The binder covered a patch of β-strands and neighbouring loops on an oxidoreductase molybdopterin-binding domain-containing protein from Eubacterium. The strands offered several hydrophobic side chains, while the loops presented hydroxyls, charges and exposed backbone. In the starting design, a 92-residue minibinder, helix 1 lay against the loops, helix 3 crossed the strands, and helix 2 reached both.

Target sequence: MKIKTEDVSGAGLTTVCASFKKSRQAPENRKYTGVSFKRLAEYTGHSLSQESICVFKASDGFSIALTGEEAMDTEQCFIAVSEAGEALTLEAGKPYCMMLMLRDATSQRWCRYLDEVDIRE

Starting binder: GFGSKENIEKFVKEFAKEAKEDVLEVYGKATEESIYKQALLVFFAAVRRVFPADVLEKLLRKNKELKKQGVSLRETLRKLLEVAAEEEKKQQ

All structures and effects on binding described here were computed, not measured. Each round made substitutions in the parent sequence, meaning the best binder up to that point. Residues belong to the binder unless assigned to the target.

## Round 1: position 18

Glu18 to Phe, in helix 1, gave a far poorer predicted binder. The glutamate had hydrogen-bonded to target Ser23 and Gln108, and the variant could not be placed reliably on the target. A phenyl ring cannot make those bonds and probably suited this polar site badly.

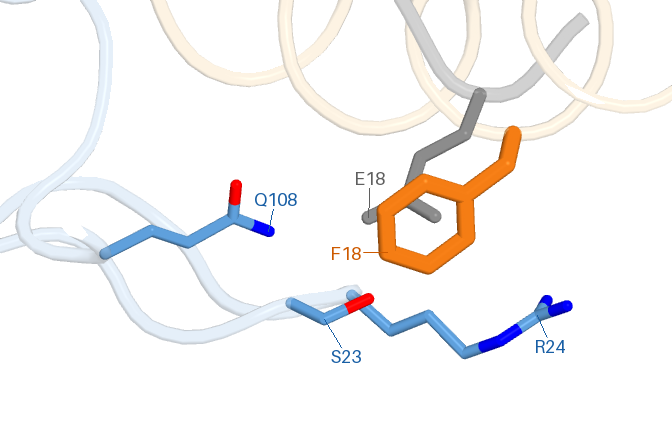
Glu18 to Phe beside target Ser23, Arg24 and Gln108, with the old side chain gray, the new one orange and target residues blue. These views use one predicted model apiece and draw its polar contacts as dashes; the description keeps to bonds found in a majority of the models.

## Round 2: position 57

With Glu57 to Asp, in helix 3, predicted binding was much weaker. Glu57 had rested against target Ile53 and formed a salt bridge with target Arg120; the variant yielded no dependable complex. Aspartate keeps the charge but is one methylene shorter, suggesting that reach mattered.

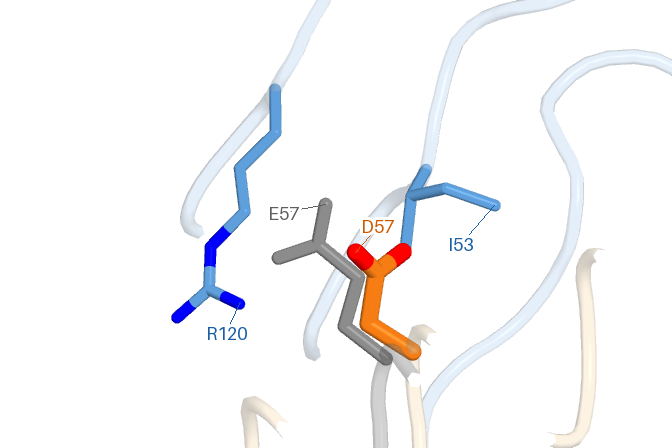
Glu57 to Asp near target Ile53 and Arg120.

## Round 3: position 41

Leu41 to Ala, in helix 2, scored above the parent sequence and was carried forward. Leucine had touched target Asp104, Gln108 and Arg109, whereas alanine met only the last. Elsewhere, Asp22 and Tyr27 gained hydrogen bonds to the backbone of target Arg24 and Arg103, respectively, although Asp54 lost its salt bridge to target Arg120. The smaller side chain may have let the binder settle closer to the loops.

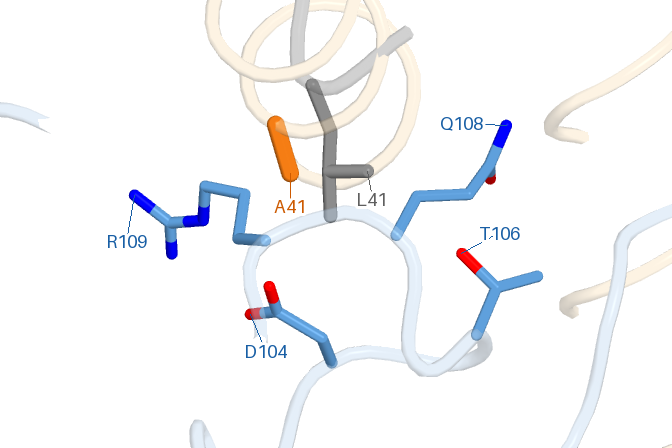
Leu41 to Ala facing target Asp104, Gln108 and Arg109.

## Round 4: positions 42 and 60

Val42 to Gln in helix 2 and Leu60 to Gln in helix 3 were together expected to hurt greatly. Val42 had contacted target Gln108, and Leu60 had covered target Ile53, Ala65 and Leu66. No trustworthy binding arrangement emerged. Placing an amide on that hydrophobic patch was plausibly costly, but neither substitution was tested alone.

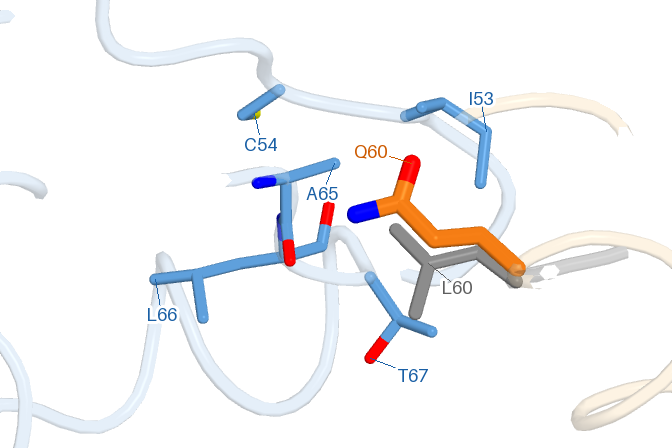
Leu60 to Gln, overlaid on the parent's pose, near target Ile53, Ala65 and Leu66.

## Round 5: positions 38 and 48

Gln38 to Arg with Arg48 to Ala, both in helix 2, scored far below the parent sequence. Arg38 kept glutamine's hydrogen bond to target Thr106 and added one to target Gln108, but lost the bond to the backbone of target Ala105. Ala48 touched target Phe62 and Ile64, giving up arginine's bonds to the backbone of target Gln108 and Trp110. Helix 1 also lost contacts, and either substitution could have been responsible.

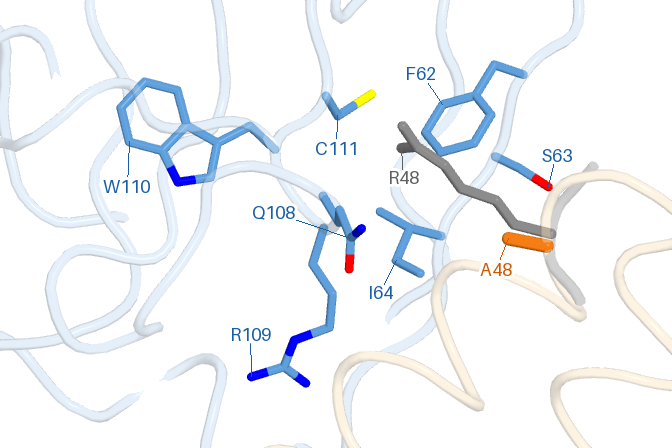
Arg48 to Ala among target Phe62, Ile64, Gln108 and Trp110.

## Round 6: position 18

Glu18 to Asp left predicted binding about the same and was not adopted. The shorter acid exchanged hydrogen bonds to target Ser23 and Gln108 for a salt bridge with target Arg24. Unlike phenylalanine, it apparently found a substitute partner in this polar loop.

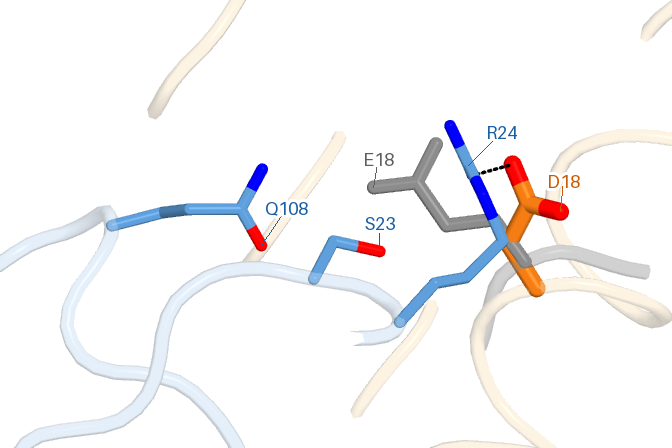
Glu18 to Asp beside target Ser23, Arg24 and Gln108.

## Round 7: positions 22 and 67

Asp22 to Gln in helix 1, combined with Lys67 to Arg in helix 3, made a much poorer predicted binder. Gln22 lacked aspartate's salt bridge to target Lys21 and its hydrogen bonds to target Ser23 and the backbone of target Arg24. Arg67 preserved the salt bridge to target Glu69, making position 22 the likelier, though unproven, cause.

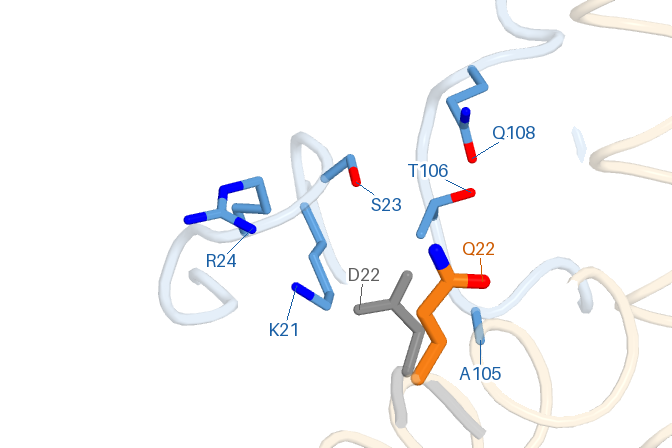
Asp22 to Gln near target Lys21, Ser23 and Arg24.

## Round 8: positions 38 and 48

After Gln38 to Ile and Arg48 to Lys, predicted binding was far weaker. Both original residues had hydrogen-bonded to the target backbone, and the variant's placement was uncertain. Isoleucine has no polar side-chain group, and lysine lacks arginine's broad array of donors, so either might have contributed.

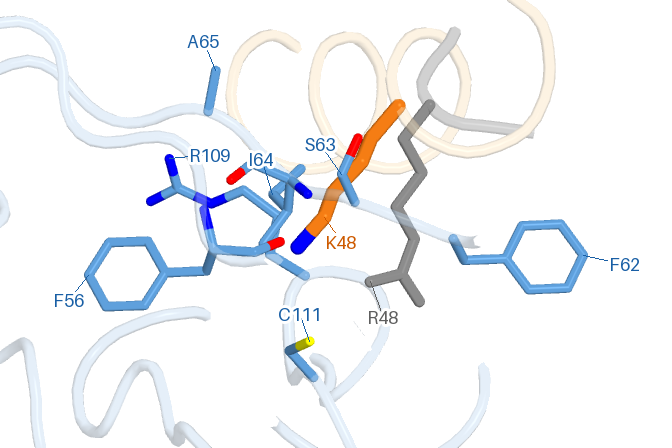
Arg48 to Lys, overlaid on the parent's pose, near target Phe62, Ser63 and Ile64.

## Round 9: positions 41 and 56

Ala41 to Leu, paired with Leu56 to Val in helix 3, was expected to hurt severely. Ala41 had met target Arg109, while Leu56 had only grazed target Ser63 and Ala65. No reliable complex was obtained. Restoring leucine reversed the favorable change of round 3, and valine's low helix propensity may have added to the cost.

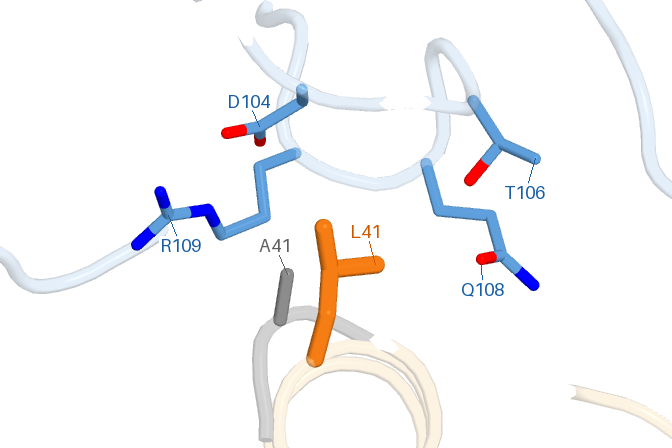
Ala41 to Leu facing target Asp104, Gln108 and Arg109.

## Round 10: positions 60 and 64

Leu60 to Phe and Lys64 to Glu, both in helix 3, scored far below the parent sequence. Leu60 had occupied the hydrophobic strand patch, and Lys64 had formed a salt bridge with target Glu51. The new contacts could not be modelled with confidence. Crowding by the ring and repulsion between the glutamates were both plausible explanations.

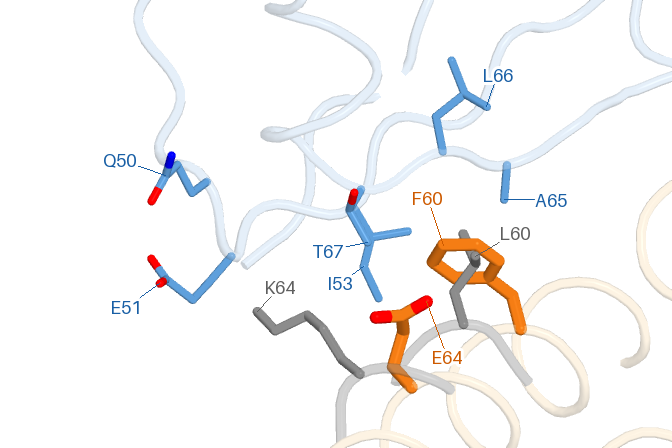
Leu60 to Phe and Lys64 to Glu near target Glu51, Ile53, Ala65 and Thr67.

## Round 11: positions 38 and 52

Gln38 to Phe, with Pro52 to Ser in a binder loop, produced a far poorer predicted binder. The variant had no well-defined position on the target. Phenylalanine could not reproduce glutamine's hydrogen bonds to target Ala105 and Thr106. Pro52 had made no persistent target contact, but it may have shaped the turn into helix 3.

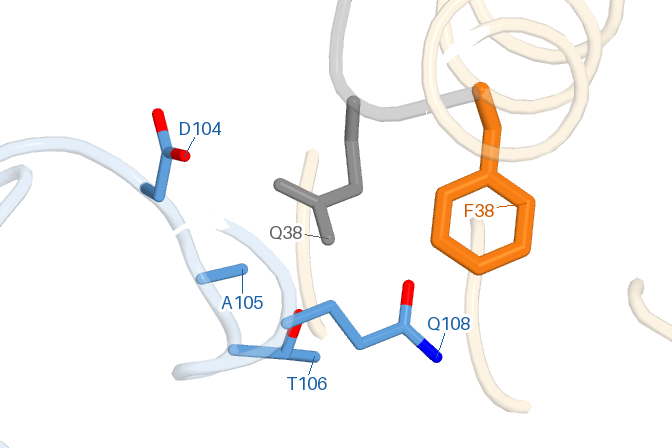
Gln38 to Phe beside target Ala105 and Thr106.

## Round 12: positions 41 and 56

Ala41 to Pro and Leu56 to Pro made predicted binding much weaker. Pro41 touched target Asp104 in addition to target Arg109, while Pro56 lost leucine's faint contact with the strand. Proline lacks the backbone amide hydrogen that helices use, so distortion of helices 2 and 3 was a reasonable suspicion.

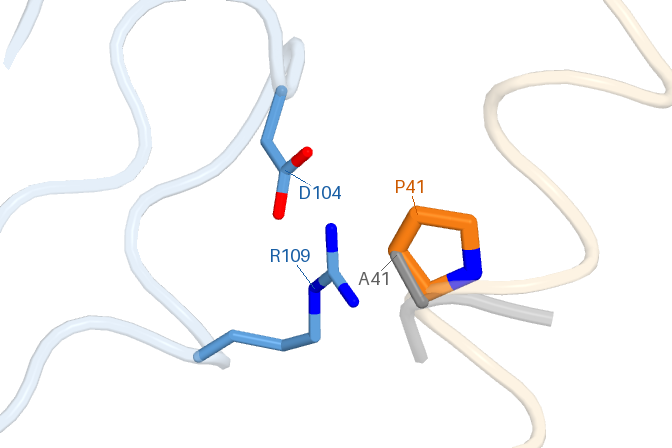
Ala41 to Pro facing target Asp104 and Arg109.

## Round 13: positions 56 and 63

Leu56 to Gln and Asn63 to Phe, both in helix 3, gave a better predicted binder, which became the parent sequence. Where leucine had merely brushed the strand, Gln56 hydrogen-bonded to the backbone of target Ser63 and Ala65. Phe63 lightly touched target Thr67, whereas asparagine had lacked a steady partner. Ala53 also gained contact with target Val55, and Asp54 regained its salt bridge. An amide suits exposed backbone, so Gln56 offered a plausible explanation, although its effect was not isolated.

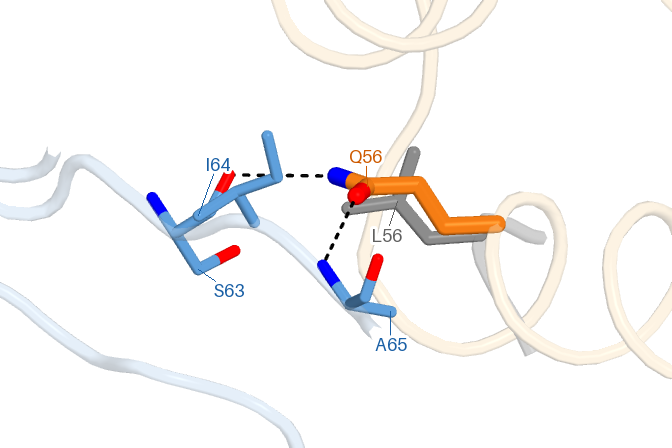
Leu56 to Gln along target Ser63, Ile64 and Ala65.

## Round 14: positions 22 and 48

Asp22 to Leu with Arg48 to His scored far below the new parent sequence. Leu22 still touched target Lys21 and Thr106 but lost all of aspartate's polar bonds, and Glu18 came away from target Ser23. His48 bonded to the backbone of target Ser63 in place of target Trp110. The resemblance to round 7 suggested a need for Asp22, though both variants carried a second substitution.

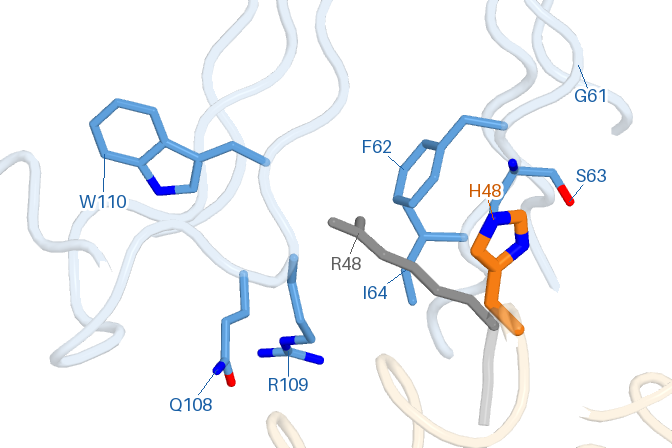
Arg48 to His among target Phe62, Ser63 and Trp110.

## Round 15: positions 48 and 64

Arg48 to Ala and Lys64 to Ile were together expected to help, and both were kept. Ala48 gave up a backbone hydrogen bond with target Trp110 and sat against target Phe62 and Ile64. The binder's Ile64 lost lysine's bond to the backbone of target Glu51 but lay against that residue and target Thr67. Val42, Ala45 and Arg49 gained contacts, suggesting a closer fit of helix 2. Ala48 had also appeared in the much poorer variant of round 5, so that result probably reflected Arg38 or the different sequence background.

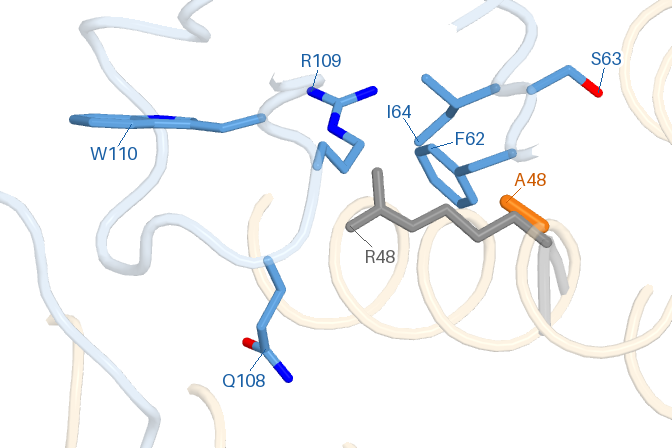
Arg48 to Ala near target Phe62, Ile64 and Trp110.

## Round 16: position 45

Ala45 to Arg, in helix 2, scored about level with the parent sequence and was not retained. Alanine had touched target Gln108 and Arg109; arginine reached target Phe62 and bonded to the backbone of target Gln108. Arg49 lost those same two interactions, so one arginine seemed simply to replace the other.

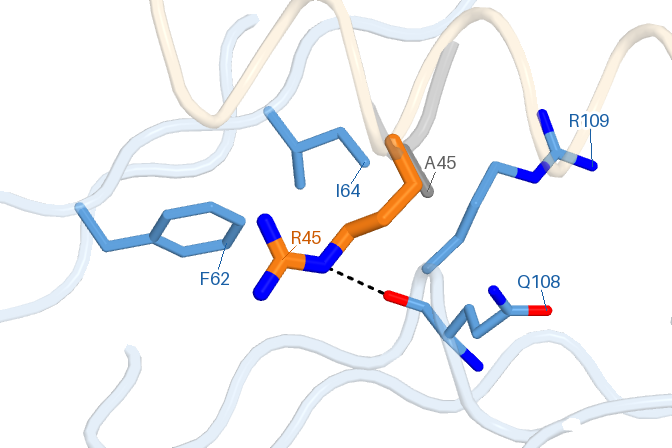
Ala45 to Arg beside target Phe62, Gln108 and Arg109.

## Round 17: positions 26 and 31

Val26 to Lys in helix 1 and Thr31 to Ser in a loop left predicted binding essentially unchanged, and the parent sequence stood. Lys26 traded valine's contact with target Lys21 for hydrogen bonds to the backbone of target Leu102 and Asp104. The cost of removing water from its charge may have offset that gain. Neither residue at position 31 consistently met the target.

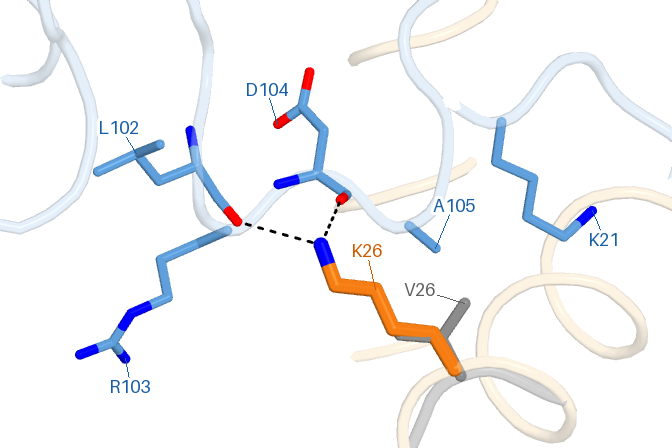
Val26 to Lys near target Lys21, Leu102 and Asp104.

## Round 18: positions 38 and 41

Gln38 to Met with Ala41 to Trp made a much poorer predicted binder. Methionine stayed against target Ala105 without glutamine's hydrogen bonds. Tryptophan only skimmed target Glu70 and Arg109, where alanine had sat against the latter. Lost polar bonds and excess bulk both fitted earlier rounds, but their effects could not be separated.

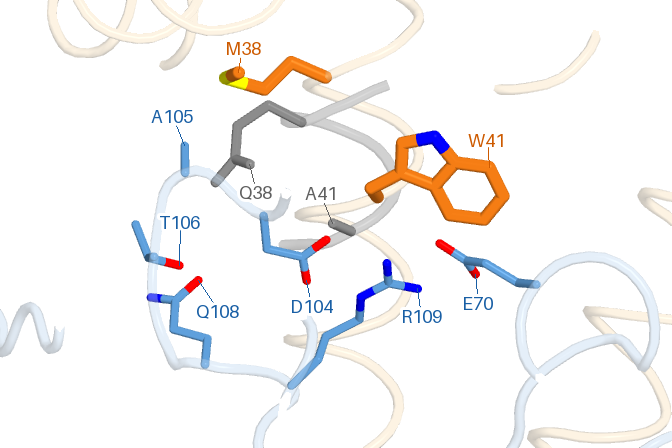
Gln38 to Met and Ala41 to Trp near target Glu70, Ala105, Thr106 and Arg109.

## Round 19: positions 34 and 42

Ser34 to Glu and Val42 to Leu, both in helix 2, were expected neither to help nor to hurt as a pair, and were not kept. Position 34 had no lasting target contact before or after. Leu42 replaced valine's contact with target Gln108 by glancing ones with target Ser23, Thr106 and Gln108, apparently gaining little from its extra carbon.

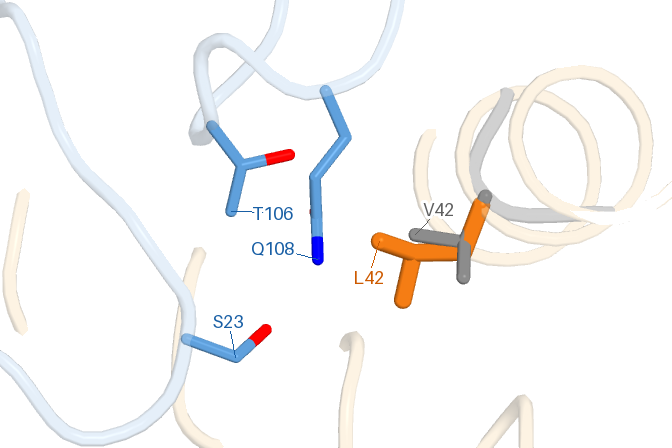
Val42 to Leu beside target Ser23, Thr106 and Gln108.

## The resulting design

The best design carried Leu41 to Ala, Arg48 to Ala, Leu56 to Gln, Asn63 to Phe and Lys64 to Ile. It was a far better predicted binder than the starting design, and its interface was modelled with confidence.

Final binder: GFGSKENIEKFVKEFAKEAKEDVLEVYGKATEESIYKQALAVFFAAVARVFPADVQEKLLRKFIELKKQGVSLRETLRKLLEVAAEEEKKQQ

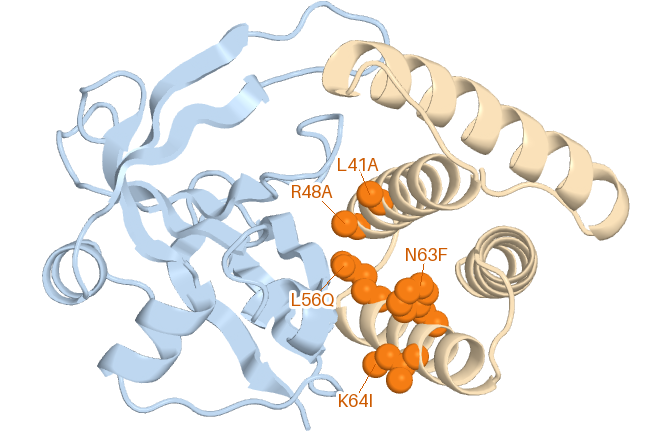
The final complex, with the target pale blue, the binder pale orange and side chains that differ from the start as orange spheres.

Against the target's loops, the predictions favored polar side chains: either acid at position 18, aspartate at 22 for target Lys21, Ser23 and Arg24, and glutamine at 38 for target Ala105 and Thr106. Along helix 2 they favored alanine at 41 and, in combination with isoleucine at 64, alanine at 48. Across the strands they favored leucine at 60 on the hydrophobic patch, glutamate at 57 to reach target Arg120, and backbone-bonding glutamine at 56, tested alongside phenylalanine at 63. Of these preferences, only those at 18, 41 and 57 rested on single substitutions.

Positions 26, 31, 34, 42 and 45 each tolerated a change without predicted benefit. The predictions argued against an aromatic ring at 18, bulk at 41 and a shorter acid at 57. Less directly, the paired substitutions argued against removing the polar bonds at 22 or 38, placing a polar or aromatic residue at 60, and introducing proline into the interface helices.